# Side-chain replacements in a minibinder against an XRE family regulator

The landmark of this site is a helical tyrosine that sits among leucines, near a proline-rich loop. It belongs to the target, a bacterial transcriptional regulator of the XRE family. Every structure and binding outcome here comes from computational prediction, and none has been measured.

Target sequence: MKATLIVIQNQADHEAAKALVGKLIQSSDAADRARMVAQSRLIEAYERTRWPRKAPPLPDLLSYLVEQHGLTRADLVPLLGTASRVSEVMSGKRELSMTMVKRLRERFHIPADLLISASESVAA

Starting 78-residue minibinder: MEKVLKEIKEFVKKQKTDASLEIVEEIEELAKNASEPIKISVEFQIIYILHNKEYFKKNPVTLAFNLWLILQEVKKSQ

Structure prediction before any mutation:
């Protein structure tokens, strides 16, 4: 089968595209997997504008990191600046600066887009 | 890791996407020996999914795809 993709302009296209991905995701064939990835990106683009998705609130992500990876709030001071800033970030009162994002990404390898979205989600 | 894996398994079992459960189980097996950065990346992506349960309930194919992407990241790290 040639690698054809469904351009999604309406609900019927969306349903057909989802059916195609559901079939292809089970295949071990490299061409089928490449087609599945491409079609899934088109599905996500269509879905992004129609159903809201939210980044998890930054306090939740940081609390998970502290609790599950053997850290303390004091370990965040070098990354976020001061104990006062750590407290404000952890309570949702302060958004991350780009410097803080860079430091968190370097220290924990967290995707920068997730950190930025999570910080902005708290403000919304 | 174990907390988020338990939660995503419970969520996926409630959906009608057998592929998603198989993918989660493979993530669980391969991530056991992943580096700390990979474990954190996996954990945060799962947290994103769990924060958007209503979206993923309506879009189970997209759920399976997002889990599949996490699995590929773990595989590449091996």
């Amino acid at each position: 089968m040639k690698a054809t993709l469904i351009v999604i302009q309406n609900q019927a296209d969306h349903e057909a595209a989802k059916a195609l991905v559901g079939k292809l995701i089970q295949s071990s064939d490299a061409a089928d997997r490449a087609r599945m990835v491409a079609q899934s990106r088109l599905i996500e683009a269509y879905e992004r504008t129609r159903w809201p998705r939210k980044a998890p609130p930054l306090p939740d992500l940081l609390s998970y990191l502290v609790e599950q990876h053997g850290l303390t709030r004091a370990d965040l001071v070098p990354l976020l600046g001061t104990a006062s800033r750590v407290s404000e970030v952890m309570s949702g009162k302060r958004e991350l600066s780009m410097t803080m994002v860079k430091r968190l990404r370097e220290r924990f390898h967290i995707p920068a887009d997730l950190l930025i979205s999570a910080s902005e989600s708290v403000a919304a | 890791m174990e907390k988020v894996l338990k939660e995503i398994k419970e969520f996926v079992k409630k959906q009608k996407t057998d592929a998603s459960l198989e993918i989660v189980e493979e993530i669980e097996e391969l991530a056991k020996n992943a580096s700390e950065p990979i474990k954190i990346s996996v954990e945060f992506q799962i947290i994103y999914i769990l924060h958007n349960k209503e979206y993923f309930k309506k879009n189970p194919v997209t759920l399976a795809f997002n889990l599949w992407l996490i699995l590929q990241e773990v595989k590449k790290s091996q």

That tyrosine is target Y64. Binder helix 3 runs past it and along the target's W51–P57 loop, while binder helix 4 covers a second patch around target M36 and V37. Each mutant is compared with the parent sequence, meaning the best design so far.

## A19I and Q72W

Binder A19, in helix 2, grazes target I25, and binder Q72, in helix 4, has no stable partner. The mutant behaves as an improved binder in the prediction and becomes the parent sequence.

I19 brushes target I25 and Q26, while W72 rests against target R33. An indole suits arginine's flat, charged end, which may explain the gain, though either replacement could contribute.

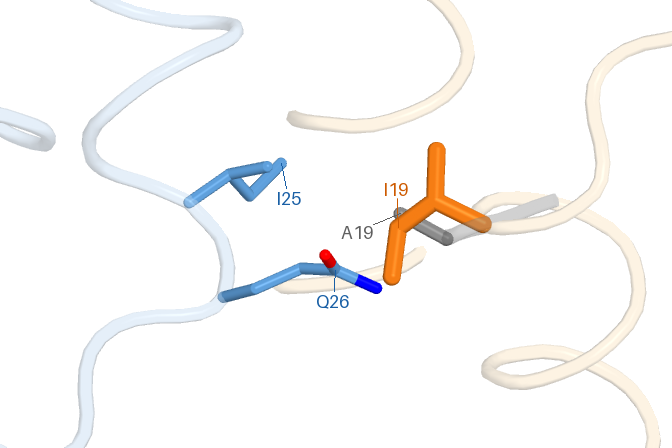
A19I beside target I25 and Q26, with the old side chain gray, the new one orange and target residues blue. The close-ups each come from a single predicted structure, whose polar contacts are dashed; the discussion ignores those that don't recur across predictions.

## I40W

Binder I40, in helix 3, sits against target L65, H69 and F108. The mutant's predicted grip is looser than before, so I40 stays.

W40 keeps those partners and adds target H109, but the salt bridge from binder E36 to target R107 disappears, as does binder E43's packing against target H69. In this background, the larger ring seems to unsettle its neighbors.

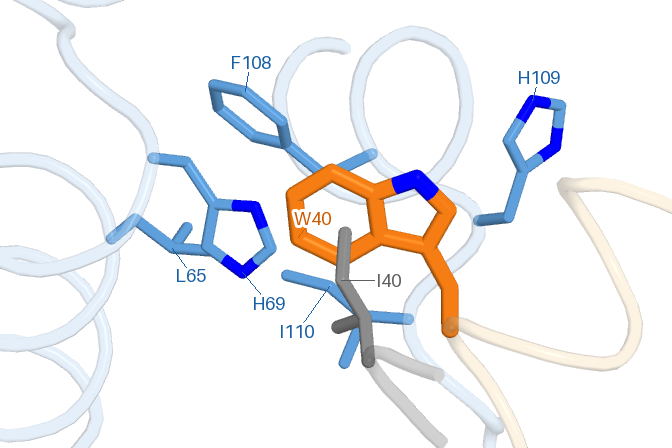
I40W among target L65, H69, F108, H109 and I110.

## I19N

Binder I19 lightly touches target I25 and Q26. Predicted affinity after I19N stands below that of the parent sequence, which is retained.

N19 makes the same light contacts, so these don't explain the drop. Asparagine's weak helix preference and small nonpolar surface are possible causes.

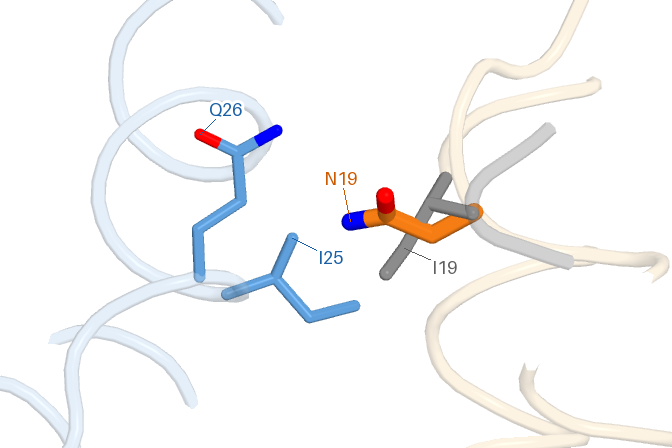
I19N next to target I25 and Q26.

## I19K

Lysine now replaces the same isoleucine at the edge of target I25 and Q26. The computed verdict is an equivalent binder, and I19 stays.

K19 lies more fully against both residues. Its methylene chain plausibly substitutes for isoleucine's nonpolar surface in a way asparagine cannot.

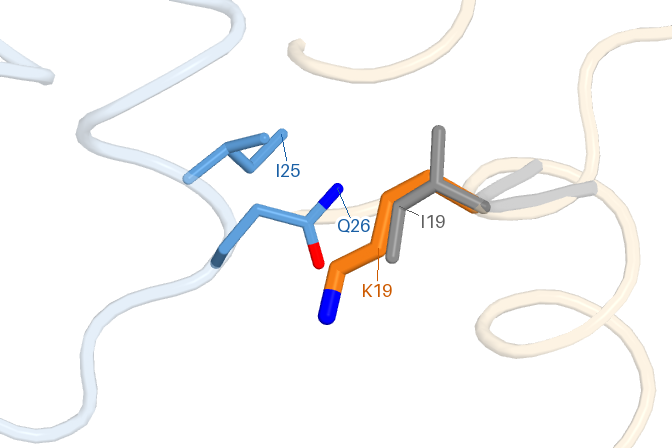
I19K next to target I25 and Q26.

## I47S

Binder I47, in helix 3, nestles among target P56, L61 and Y64. With I47S included, the binder is expected to underperform the parent sequence, so the replacement is dropped.

S47 only just reaches target L61, and binder V4 loses target Y64, although binder Y48 picks up target P56. Serine is probably too small and polar for this hydrophobic patch.

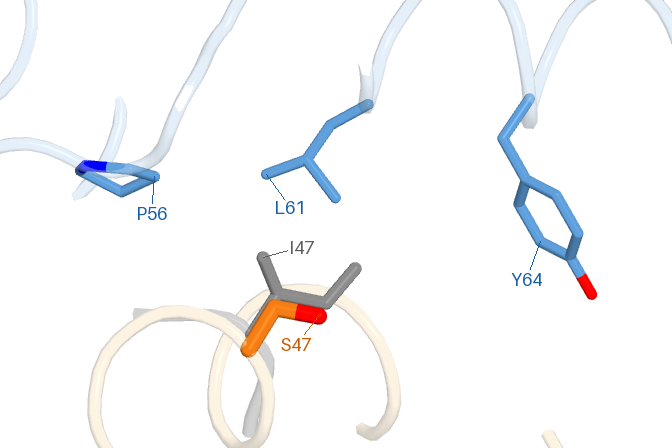
I47S facing target P56, L61 and Y64.

## Y48I

Binder Y48, also in helix 3, leans on target R53. Y48I greatly weakens predicted binding and is discarded.

I48 contacts target L114 instead. Binder F56 and N66 take up target R53, while binder T62 loses its packing against target E44. A short, branched side chain apparently cannot stand in for the ring, and the effects reach helix 4.

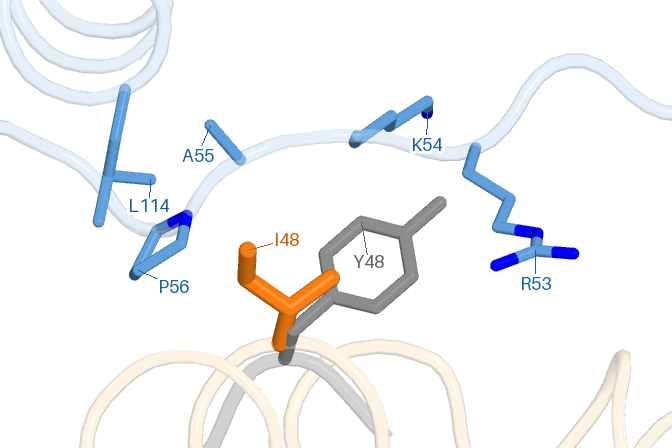
Y48I near target R53, K54, A55, P56 and L114.

## V42I and W68Y

Binder V42, in helix 3, has no lasting target contact, whereas W68, in helix 4, spans target I25, R33, M36 and V37. This mutant is modelled as a compromised binder, and neither replacement is kept.

I42 remains off the interface, and Y68 reaches only target M36 and V37. The smaller ring's reduced coverage is the likely cost, though V42I could matter within the binder's fold.

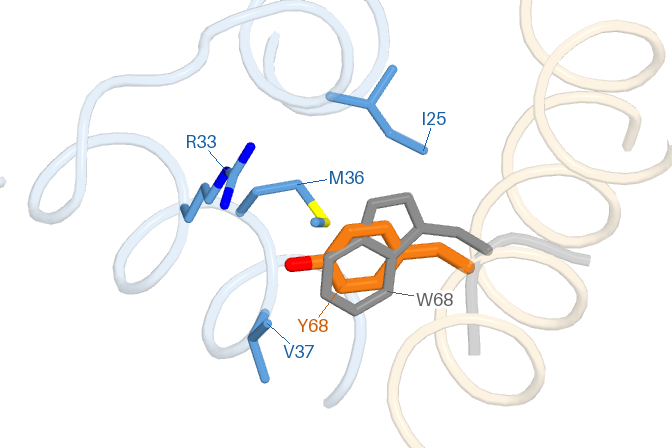
W68Y against target I25, R33, M36 and V37.

## E43G

Binder E43, in helix 3, lies against target Y64 and H69 and hydrogen-bonds to both. The mutant's predicted grip is tighter than before, and E43G joins the parent sequence.

G43 hardly meets target Y64, but binder F44 now packs against that ring and binder K39's backbone hydrogen-bonds to it. Binder M1 gains a backbone hydrogen bond to target Q68. Removing the glutamate may let the tyrosine settle closer, outweighing losses that include binder E36's salt bridge.

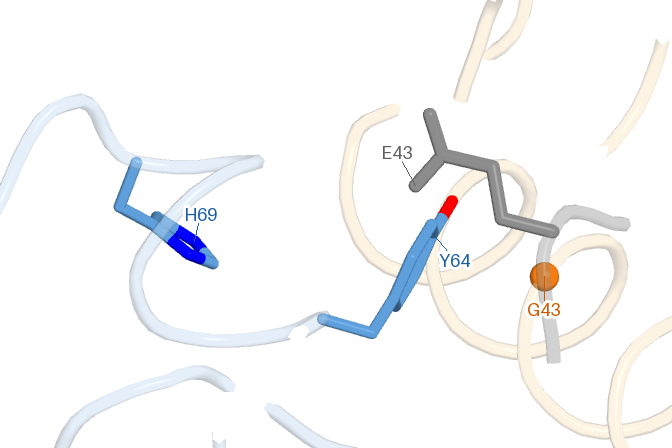
E43G beside target Y64 and H69.

## I47N and W68F

Binder I47 now touches target L61 and Y64, and W68 covers target I25, R33, M36 and V37. Predicted affinity after both replacements stands far below that of the parent sequence, so neither is adopted.

The mutant cannot be placed reliably on the target, leaving its contacts unknown. Reducing nonpolar surface on both main binding helices at once is a plausible cause.

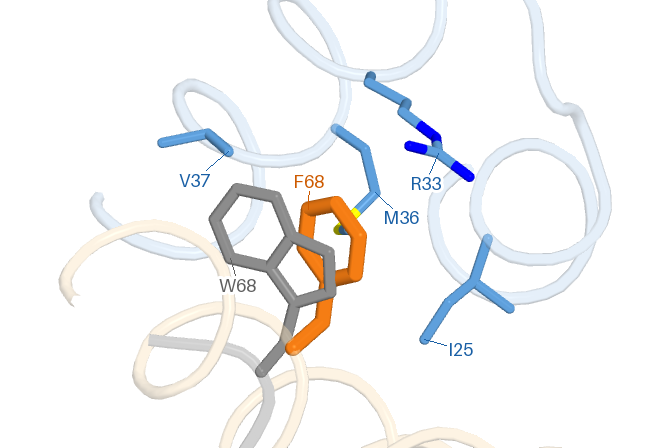
W68F with target I25, R33, M36 and V37.

## I40W and Y55Q

Binder I40 contacts target L65, H69, F108 and I110. Binder Y55, late in helix 3, hydrogen-bonds to target E47 and touches target W51 and R53. The computed verdict is an improved binder, and both replacements carry forward.

W40 trades target I110 for H109, and binder M1 and K3 gain backbone hydrogen bonds to target H69 and Q68. Q55 keeps target W51 and hydrogen-bonds to the backbone of target P52. Since I40W alone is unfavorable in the earlier background, the difference probably lies in Y55Q, the room left by E43G, or both.

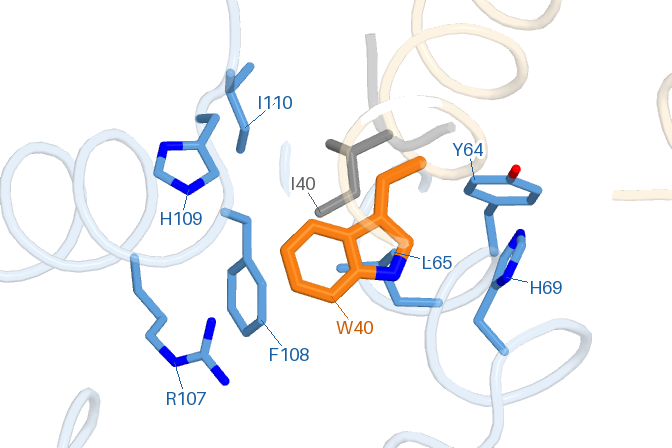
I40W surrounded by target Y64, L65, H69 and R107–I110.

## E2D and F65E

Binder E2, in helix 1, skims target Q68. Binder F65, in helix 4, lies across target M36, V37, S40, R41 and E44. With these replacements, the binder is expected to fall far short of the parent sequence, which stays.

D2 has no consistent contact, and E65 touches target S40 and I43 while approaching the negative charge of target E47. Lost aromatic packing plus repulsion probably dominates, although E2D is not tested separately.

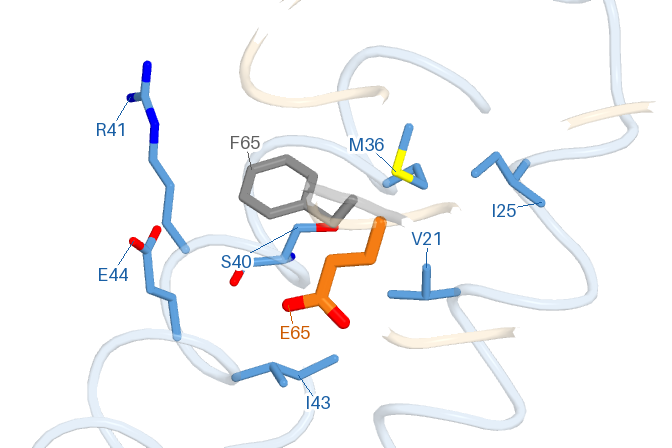
F65E near target M36, S40, R41, I43 and E44.

## V61E and F65N

Binder V61, in helix 4, contacts target K18 and V21, while F65 covers the target helix from M36 to E44. The pair sharply weakens predicted binding and is not kept.

E61 forms a salt bridge with target K18, but loses target V21 and sits near the like-charged target E15. N65 retains only target S40, to which it hydrogen-bonds. The new polar bonds seem a poor exchange for the nonpolar packing.

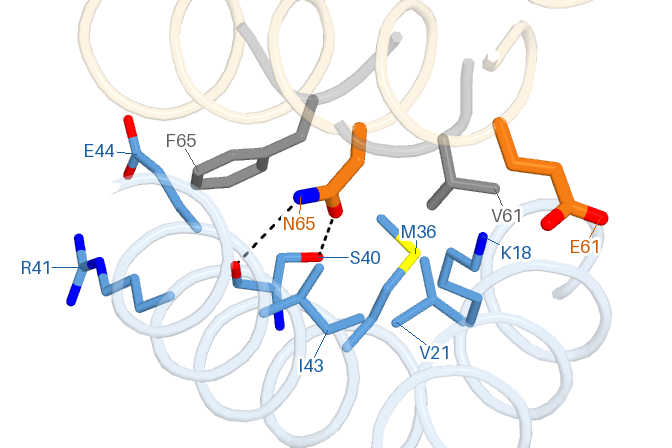
F65N and V61E with target K18, V21, M36, S40 and E44.

## H51W and N59H

Binder H51, in helix 3, rests on target K54 and P56 and hydrogen-bonds to the backbone of target A55. Binder loop residue N59 hydrogen-bonds to target K18 and touches target E47. The mutant behaves as a severely compromised binder in the prediction, leaving the parent sequence unchanged.

The new tryptophan adds target P57 and D60 but gives up the backbone bond. H59 engages target E47 and W51 and loses target K18. Binder M1, E36 and K39 also lose hydrogen bonds, so the extra bulk may shift the whole binder.

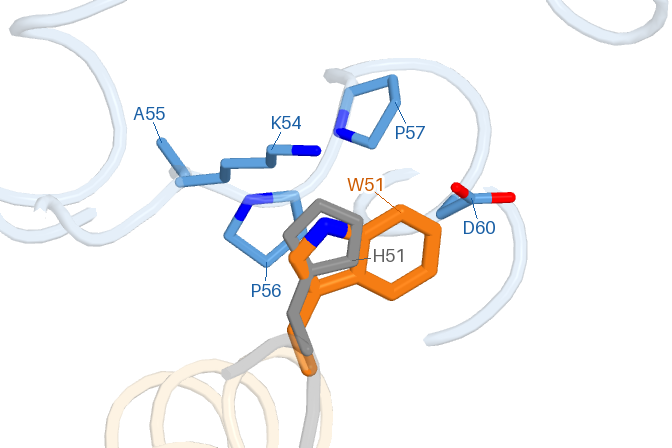
H51W along target K54–P57 and D60.

## W40I

This reversion removes the binder tryptophan touching target L65, H69, F108 and H109. The predicted grip is no tighter or looser than before, and W40 stays.

I40 swaps target H109 for I110, and binder F44 regains target L114, perhaps offsetting lost hydrogen bonds at the binder's N-terminus. Because this mutant retains Q55, it points to Y55Q as the main source of the earlier paired gain.

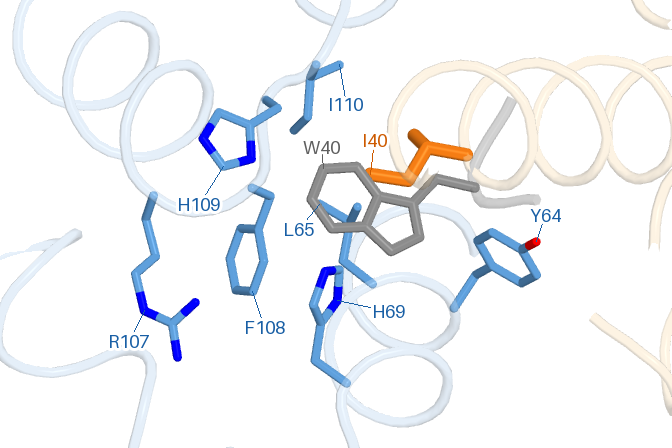
W40I among target Y64, L65, H69 and R107–I110.

## F56D and F65V

Binder F56, in helix 3, lies against target R53, and F65 spans target M36, V37, S40, R41 and E44. Predicted affinity after this pair stands far below that of the parent sequence, so both are dropped.

D56 makes a salt bridge with target R53, while V65 reaches only target M36 and S40. Position 65 may need size as well as hydrophobicity, though losing the F56 ring could also hurt.

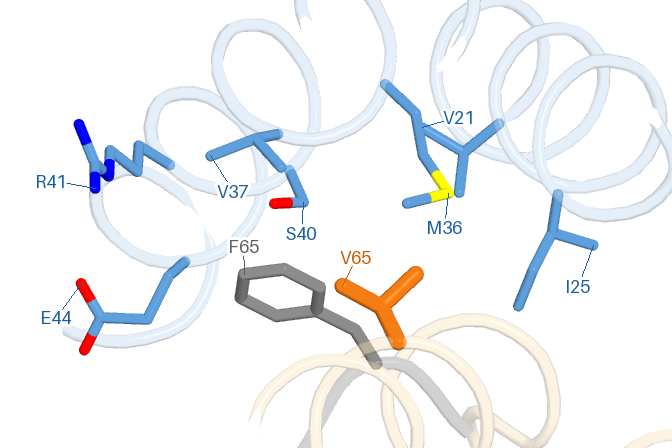
F65V facing target M36, V37, S40, R41 and E44.

## F65Y and L69E

Binder F65 covers the same stretch, and L69, a helical turn away, grazes target R41. The computed verdict is an equivalent binder, and the parent sequence is retained.

Y65 holds target M36, V37, S40 and E44, while E69 comes near the like charge of target E44. Preserving the ring probably preserves the fit, although the two replacements could have offsetting effects.

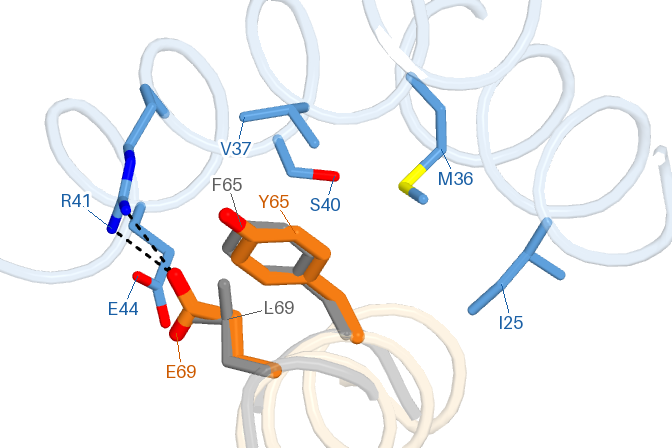
F65Y and L69E beside target M36, V37, S40, R41 and E44.

## Y48F and W68K

Binder Y48 now hydrogen-bonds to target R48 and touches target R53 and L114. Binder W68 still covers target I25, R33, M36 and V37. With both replacements, the binder is expected to underperform the parent sequence by a wide margin, and neither is kept.

F48 contacts target R53 and P56 but lacks the hydrogen-bonding hydroxyl. K68 merely brushes target I25. Uncovering the tryptophan's patch is a likely cause, though the hydroxyl's share cannot be separated.

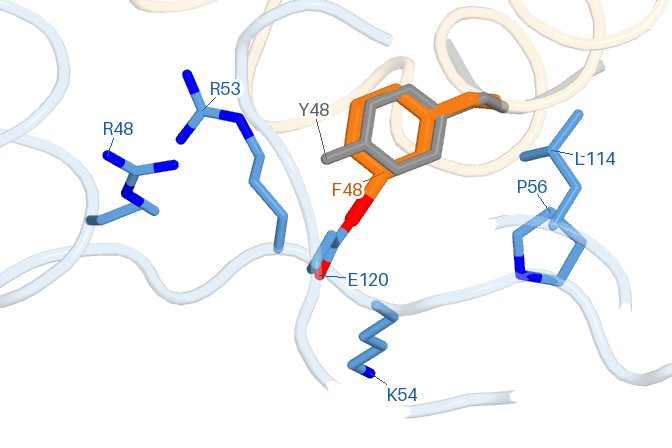
Y48F near target R48, R53, P56 and L114.

## What this target wants from a binder

The best design carries A19I, I40W, E43G, Y55Q and Q72W. It is predicted to bind far better than the start, with a confidently modelled interface.

Final sequence: MEKVLKEIKEFVKKQKTDISLEIVEEIEELAKNASEPIKWSVGFQIIYILHNKEQFKKNPVTLAFNLWLILWEVKKSQ

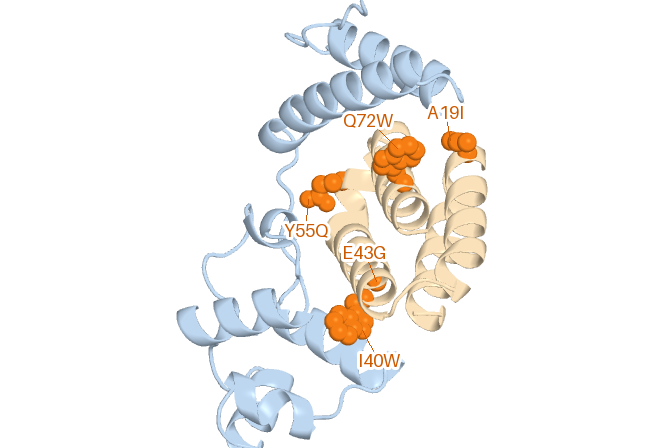
The final complex, with the target pale blue, the binder pale orange and side chains that differ from the start as orange spheres.

Around target L61, Y64 and L65, the predictions favor hydrophobic binder residues: F44, I47, and either isoleucine or tryptophan at 40 in the final background. Glycine is preferred to glutamate at binder position 43, apparently giving the target tyrosine room.

Along the target loop, they favor keeping binder Y48 against target R53, with binder H51, N52 and Q55 hydrogen-bonding to the target backbone. On binder helix 4, they favor broad rings: phenylalanine or tyrosine at 65, tryptophan at 68 and possibly tryptophan at 72. Peripheral binder position 19 accepts isoleucine or lysine, but fares worse with asparagine.

The predictions disfavor designs with small polar residues at binder position 47, isoleucine at 48, no ring at 65, less bulk at 68, or more bulk at 51 and 59 together. Much of that evidence comes from paired replacements, but in none of these mutants does a new salt bridge make up for lost aromatic packing.